Designing an antibody against a Jiangella anatolica nuclease toxin domain

An arginine on a helix marks this site on an HNH/Endo VII superfamily nuclease toxins domain-containing protein from Jiangella anatolica. The binder is an antibody Fv, numbered sequentially along each chain. All structures and binding effects here are computed, not measured, and may be mistaken.

Target: MCGTPAPNLTPEGAGRSGAFNQAKRDSGVPTSMSPSRVLPNVNKRDKVQPGRRYEWDLPSAGGGTRTVVIRDDSKGHFWGPGNSQNRGPHFNTQDGGHYDY

Starting antibody: VH: QVQLVQSGAEVRKPGASVKVSCKASGDTSTDYVISWVRQAPGQGLEWMGGIDPSIDVTNYAQAFQGRVTITANESTSTAYMELSSLRSEDTAIYYCARSDTYDTGFDYWGAGTLVTVSS VL: DIQMTQSPSTLSASIGDRVTITCRASEGIHDLLAWYQQKPGKAPKLLIYKSPPGESGAPSRFSGSGSGTDFTLTISSLQPDDFATYYCQQFYYIPWTFGGGTKLEIK

Predicted structure:
């Protein structure tokens, strides 16, 4: 129950390019659009992790702007030997999507 | 081991454009970012922008936004930097440099391409 | 933009001296800082990136320290090959700005 890893949303055979483009499509970011910002991958405790954080400023449906975030967790996550949540390199979306590459 | 080979020196008049190439050879196994850094005569280093070719992400320093275009061709392992609306203060050596996407610093540099802008 | 203030701009020293070059960021950059060495007519060369010097080829006499806003490069015993210009660079926030450089000259 607890500990089932999030499903991989990368299209089969797509590689890093396809993983990123799928994360963009799923987040409503045009695949040709460059990020507004590229930032370090800093966690909630203000600690730099491997990878990058990409941000886009997009129009909001109700007017104004919204920021879309895709994180590159380029070394993945390790919670200890045998932990079912361990994961290789991937992108994350704000809604919890995981895109292995 | 990676080598970055840049195109040769260029002379241009003000208002023209220049395109410099940077071809990577050697280790092709990891993802990387190619950046462009310039150095005017007797001056320091200035980051202009960069590209992550595998995901086609480009970034530009604000000072060059609208005048610089950075592209890459993965099949030839070549990055390009094009600078338009040249002015005499754009006379500089233009370097390409490579970093690992994991913040390894710029661990490989090209030898530089001198661009001279003179009327 | 994050401004990188490097000091001194010029440093005269003798072979065997211990020297320290400083770099200050206008805002916190964690440990996302690199040091480069540049000799006349040559491209810069990476000396130290937040990790210990290793595969980059930096001699053990070079060391970097600091985090947040204040960083130092120390050369423990100057060798003839060390007379060059040194630059710091931050990798925290685009644009990835450099310090103004420190020219290390023989006394």

At the start, heavy-chain Asp31, Asp52, Ser54 and Ile55 surround that arginine, target Arg16, while the light chain rests against target Leu39, Pro40 and Val48. Each step is compared with the parent sequence, the best design so far.

1. Q: Do heavy-chain Tyr102→Glu and light-chain His30→Trp reduce predicted affinity? A: Yes, they reduce it, and the parent stays. In CDR-H3, Tyr102 lies against target Ser74; in CDR-L1, His30 meets target Asp46 and Val48. The variant cannot be placed reliably, so neither the new charge nor the larger ring can be singled out.

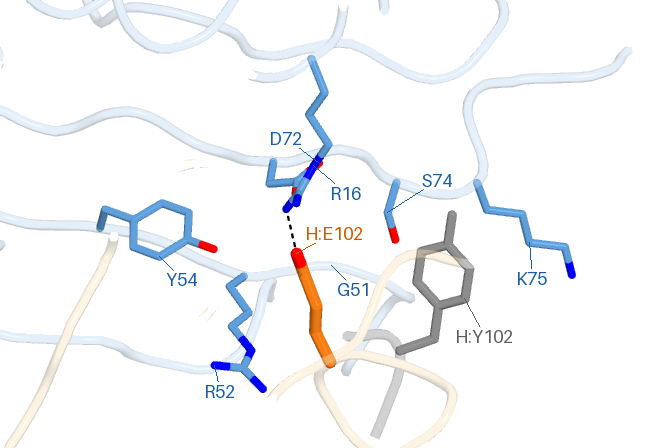
Heavy-chain Tyr102→Glu near target Arg52 and Ser74, with the old side chain gray, the new one orange and target residues blue. Here and below, any dashes link polar atoms that lie close in one sampled model; the text follows the consensus of the predictions, so the two can differ.

2. Q: After heavy-chain Asp52→Glu and light-chain Tyr92→Ser, does modelled binding go down? A: No, it goes up, and this becomes the parent. In CDR-H2, the longer Glu52 keeps the salt bridge to target Arg16 and reaches Tyr54 with a hydrogen bond. In CDR-L3, position 92 trades packing on target Pro40 for a backbone hydrogen bond to Arg52. Light-chain Phe91 gains a similar bond, and its neighbor Tyr93 takes over at Pro40. Either mutation could be responsible.

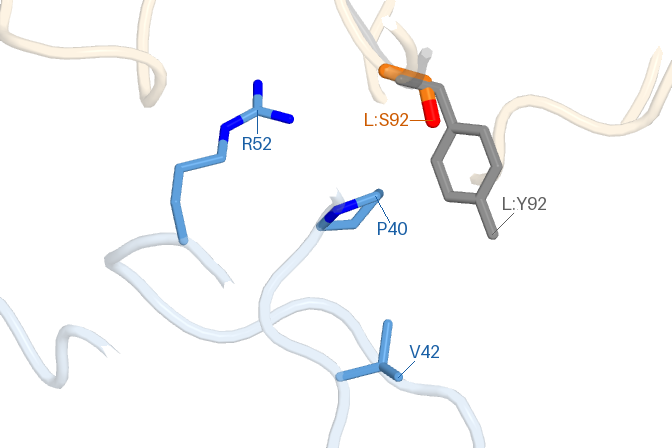
Light-chain Tyr92→Ser with target Pro40, Val42 and Arg52.

3. Q: Suppose someone swaps in heavy-chain Ser54→Ile, Ile55→Arg and Thr58→Ser, plus light-chain Leu32→Ile. Is that an upgrade? A: No, a large predicted downgrade. In the parent, Ser54 and Thr58 hydrogen-bond to the target, Ile55 nestles against target Arg16, Phe20 and Tyr54, and Leu32 covers target Pro40 and Val48. No dependable complex emerges for the variant. A positive charge beside Arg16 is a plausible culprit, though it is not tested alone.

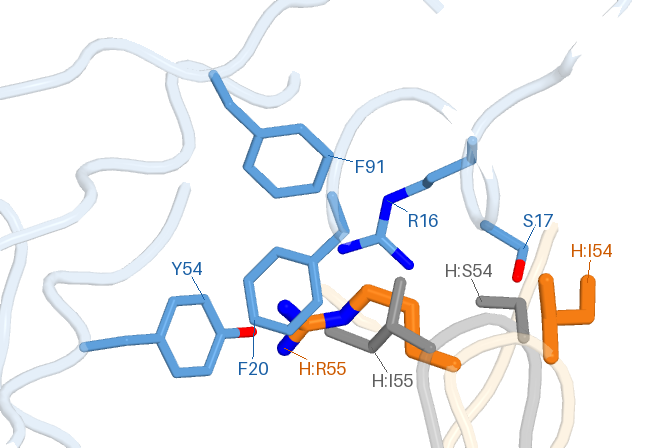
Heavy-chain Ile55→Arg and Ser54→Ile near target Arg16 and Phe20, with the variant laid onto the earlier pose.

4. Q: Is computed binding worse or better with light-chain His30→Tyr? A: Neither; it is about unchanged, so the parent stays. Both rings touch target Val42 and Val48 and hydrogen-bond to Asp46. Tyrosine also reaches Pro40, without evident benefit.

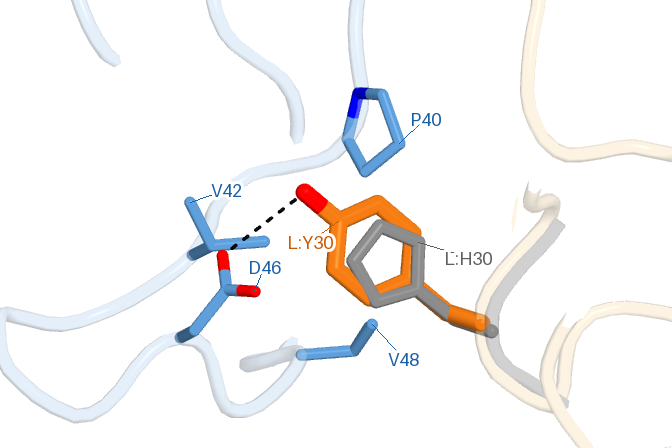
Light-chain His30→Tyr with target Pro40, Val42, Asp46 and Val48.

5. Q: Should I expect heavy-chain Tyr102→Trp to boost binding? A: No, expect a decline. Tryptophan keeps tyrosine's packing and backbone hydrogen bond with target Arg52, and spreads onto Val38 and Tyr54. These contacts do not explain the loss: touching more of the target is no guarantee of a better fit.

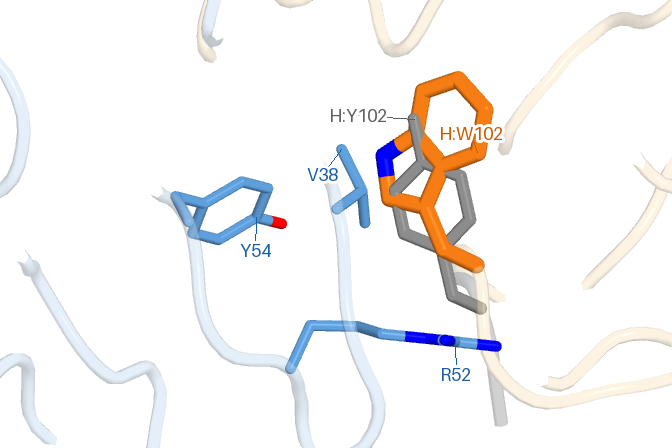
Heavy-chain Tyr102→Trp with target Val38, Arg52 and Tyr54.

6. Q: Does heavy-chain Glu52→Asp, with light-chain His30→Tyr, Phe91→Tyr and Ile94→Leu, reduce predicted affinity? A: No, the set raises it and becomes the parent. Leu94 settles onto target Val38, which isoleucine only grazes, a natural pairing of nonpolar side chains. Tyr30 again reaches target Pro40, and Tyr91 keeps the backbone bond to Arg52. Asp52 retains its salt bridge but releases target Tyr54, which heavy-chain Tyr102 now touches. Heavy-chain Ser54 loses its bond to target Arg16. Tyr30 alone changes little in step 4, so the gain probably involves the other mutations.

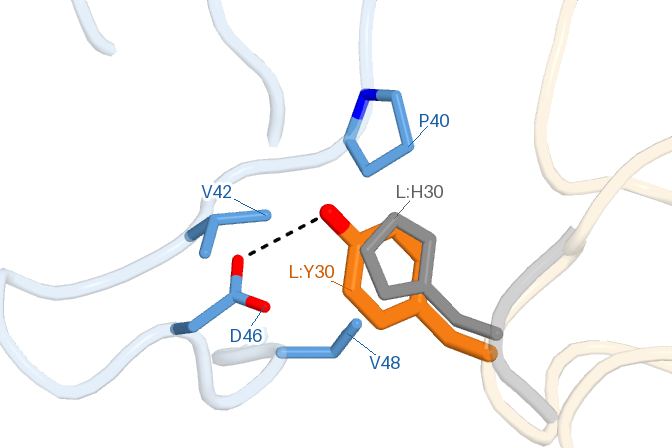
Light-chain His30→Tyr beside target Pro40, Val42, Asp46 and Val48.

7. Q: After heavy-chain Asp100→Arg and Asp103→Glu, with light-chain Leu32→Tyr and Tyr91→Arg, does modelled binding go down? A: Yes, steeply. The parent's Asp100 forms a salt bridge with target Lys75, and Asp103 hydrogen-bonds to target Gly51 and Ser74. Leu32 meets target Val48, and Tyr91 meets Arg52. The variant's position is uncertain, but placing arginines near Lys75 and Arg52 may bring repulsion.

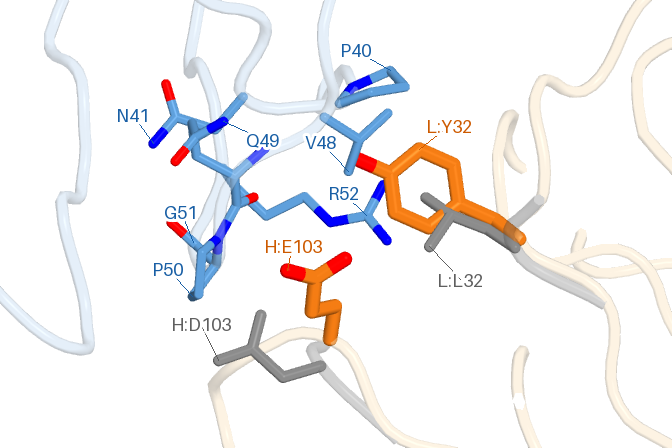
Heavy-chain Asp103→Glu and light-chain Leu32→Tyr near target Val48, Pro50 and Gly51, with the variant laid onto the earlier pose.

8. Q: Would heavy-chain Asp31→Val and Asp56→Glu, with light-chain Tyr30→Asp and Tyr91→Gly, be an upgrade? A: No, a predicted downgrade. Val31 still touches target Arg16 but cannot form a salt bridge, and Glu56 finds no lasting partner. Asp30 gives up the ring's packing and its bond to target Asp46, bonding to the Val48 backbone instead. Gly91 only brushes target Arg52. The antibody shifts and CDR-H3 loses contacts, so the cause may be shared.

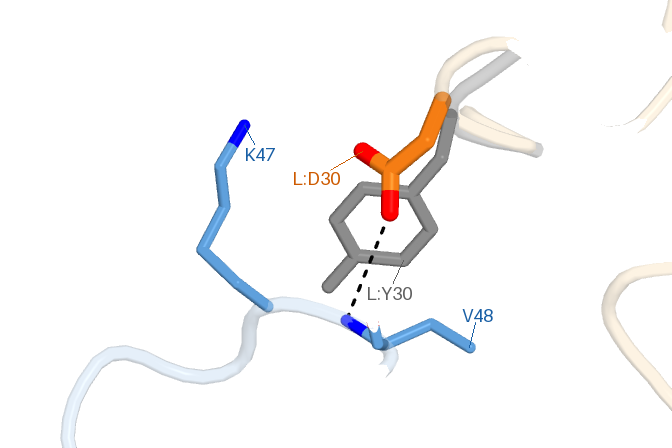
Light-chain Tyr30→Asp near target Lys47 and Val48, with the old binder laid onto the new pose.

9. Q: Is computed binding worse or better with heavy-chain Asp31→Tyr and Ser54→Gly, plus light-chain Lys50→Pro and Ser92→Ile? A: Neither, and the parent stays. Tyr31 trades the salt bridge for packing on target Arg16 and Tyr101, while Gly54 loses the backbone bond to target Ser17. Position 50 makes no lasting contact either way. Ile92 keeps its backbone bond to target Arg52 and adds packing on Pro40 and Val48. Gains and losses may cancel.

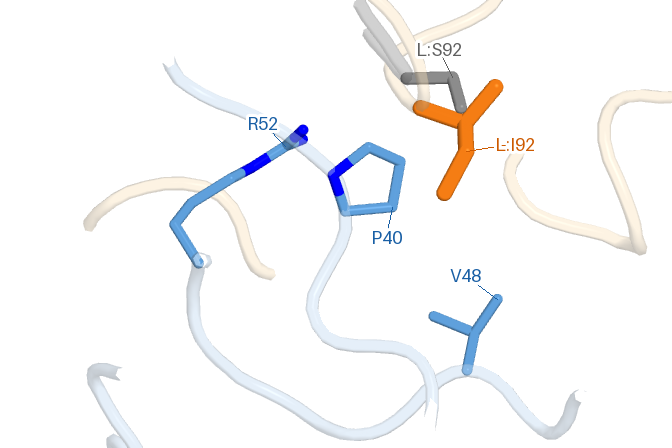
Light-chain Ser92→Ile with target Pro40, Val48 and Arg52.

10. Q: Should I expect light-chain Tyr30→Phe and Tyr93→Leu to boost binding? A: No, expect little change. Phe30 keeps the packing but lacks a hydroxyl to bond with target Asp46. Leu93 holds target Leu39 but leaves Pro40. This suggests that the ring at position 30 matters more than its hydrogen bond.

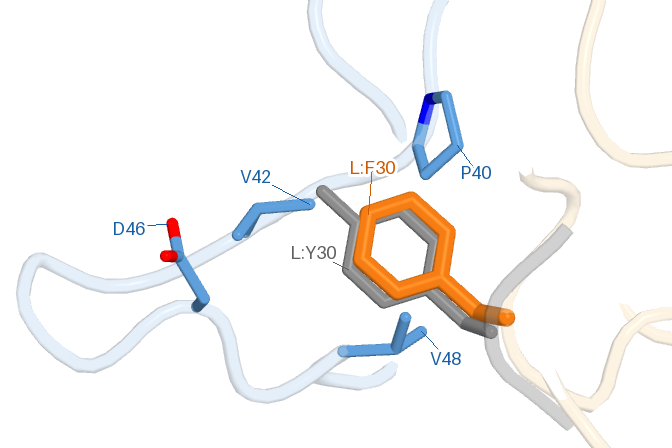
Light-chain Tyr30→Phe with target Pro40, Val42, Asp46 and Val48.

11. Q: Does light-chain Tyr93→Pro reduce predicted affinity? A: No, it raises it, and this becomes the parent. Proline only skims target Leu39 and Pro40, where tyrosine packs. However, neighboring Leu94 gains a backbone-to-backbone hydrogen bond with target Val38, and heavy-chain Ser54 regains its bond to Arg16. Proline restricts backbone motion, so it may hold CDR-L3 in a shape that suits the target's strand.

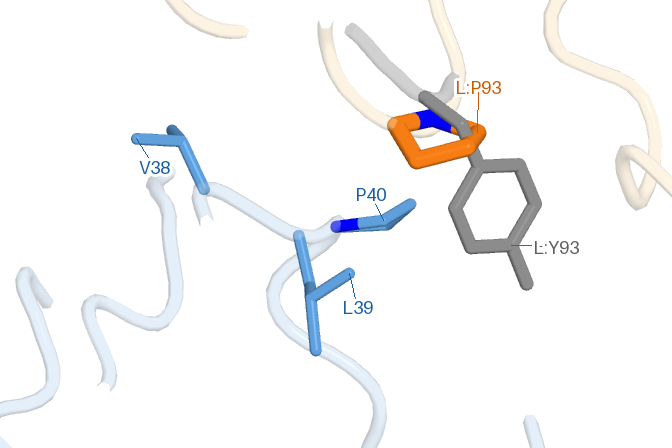
Light-chain Tyr93→Pro with target Val38, Leu39 and Pro40.

12. Q: After heavy-chain Asp56→Asn and Thr58→Ile, does modelled binding go down? A: No, it stays about level, and the parent remains. Neither original residue holds the target steadily. Asn56 is no different and Ile58 merely grazes target Ser34, as befits the rim of an interface.

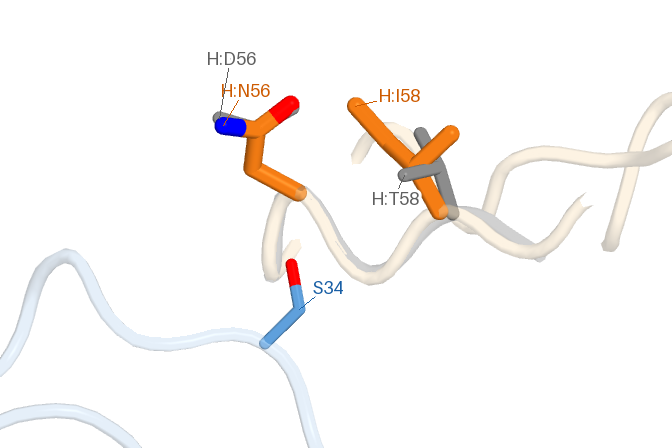
Heavy-chain Thr58→Ile and Asp56→Asn near target Ser34.

13. Q: Suppose someone swaps in light-chain Tyr91→His. Is that an upgrade? A: No, more of a wash in the prediction. Tyr91 has no persistent target contact in this parent, and histidine restores the backbone bond to target Arg52. That bond apparently adds little, and the mutation is dropped.

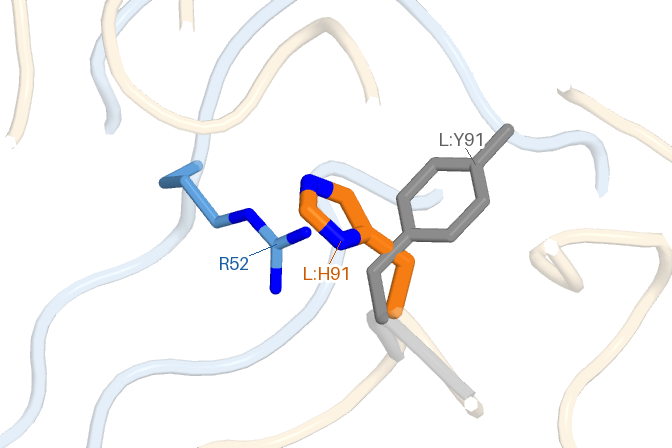
Light-chain Tyr91→His with target Arg52.

14. Q: Is computed binding worse or better with heavy-chain Ser54→Gly? A: Neither; it is roughly unchanged, and serine stays. Serine hydrogen-bonds to target Arg16 and Ser17, whereas glycine scarcely reaches them. Those bonds seem dispensable, perhaps because water can take their place.

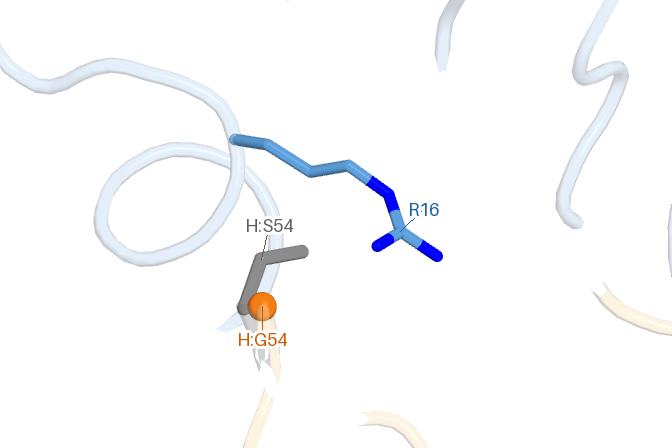
Heavy-chain Ser54→Gly with target Arg16.

15. Q: Should I expect heavy-chain Val33→Asp, Ser54→Trp, Ile55→Trp and Val57→Ile to boost binding? A: No, expect a large decline. Trp54 leans on target Arg16 without serine's hydrogen bonds, and Trp55 loses isoleucine's hold on Arg16, Phe20 and Tyr54. Ile57 keeps target Phe20 but loses Pro35, while Asp33, like valine, has no steady target partner. The tryptophans may be too bulky here, though no mutation is isolated.

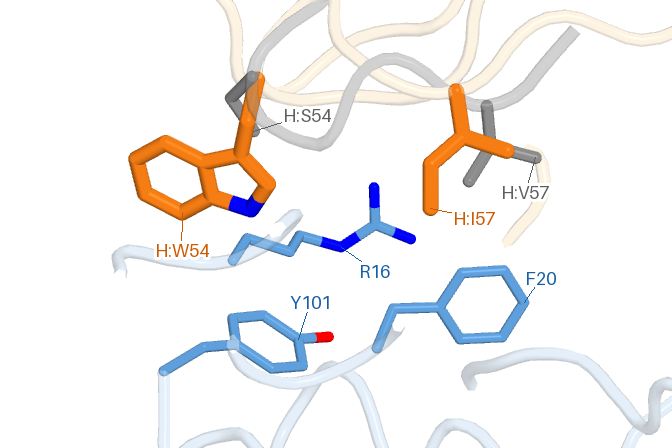
Heavy-chain Val57→Ile and Ser54→Trp near target Arg16, Phe20 and Tyr101, with the old binder laid onto the new pose.

The best design comes from step 11 and is predicted to bind far better than the start, with a confidently modelled interface. It carries light-chain His30→Tyr, Phe91→Tyr, Tyr92→Ser, Tyr93→Pro and Ile94→Leu; the heavy chain is back to its starting sequence.

Final antibody: VH: QVQLVQSGAEVRKPGASVKVSCKASGDTSTDYVISWVRQAPGQGLEWMGGIDPSIDVTNYAQAFQGRVTITANESTSTAYMELSSLRSEDTAIYYCARSDTYDTGFDYWGAGTLVTVSS VL: DIQMTQSPSTLSASIGDRVTITCRASEGIYDLLAWYQQKPGKAPKLLIYKSPPGESGAPSRFSGSGSGTDFTLTISSLQPDDFATYYCQQYSPLPWTFGGGTKLEIK

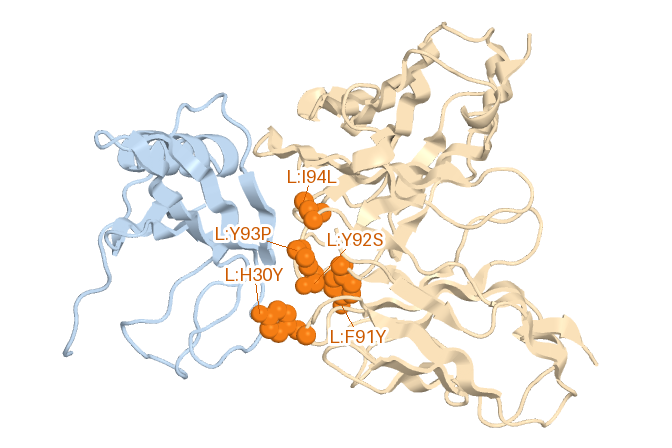
The whole final complex, with the target pale blue, the binder pale orange and side chains that differ from the start as orange spheres.

What does this target want? On the heavy chain, the predictions favor acids at 52 and 100, facing target Arg16 and Lys75. They also favor compact nonpolar residues at 55 and 57 against target Phe20, a small residue at 54, and tyrosine over tryptophan at 102. On the light chain, they favor a ring at 30 and leucine at 32 over the Pro40 and Val48 patch, with proline at 93 and leucine at 94 along the Val38 strand. They argue against arginines near the target's positive residues, bulk at heavy-chain 54 and 55, and an acid at light-chain 30, although those warnings come from combined mutations.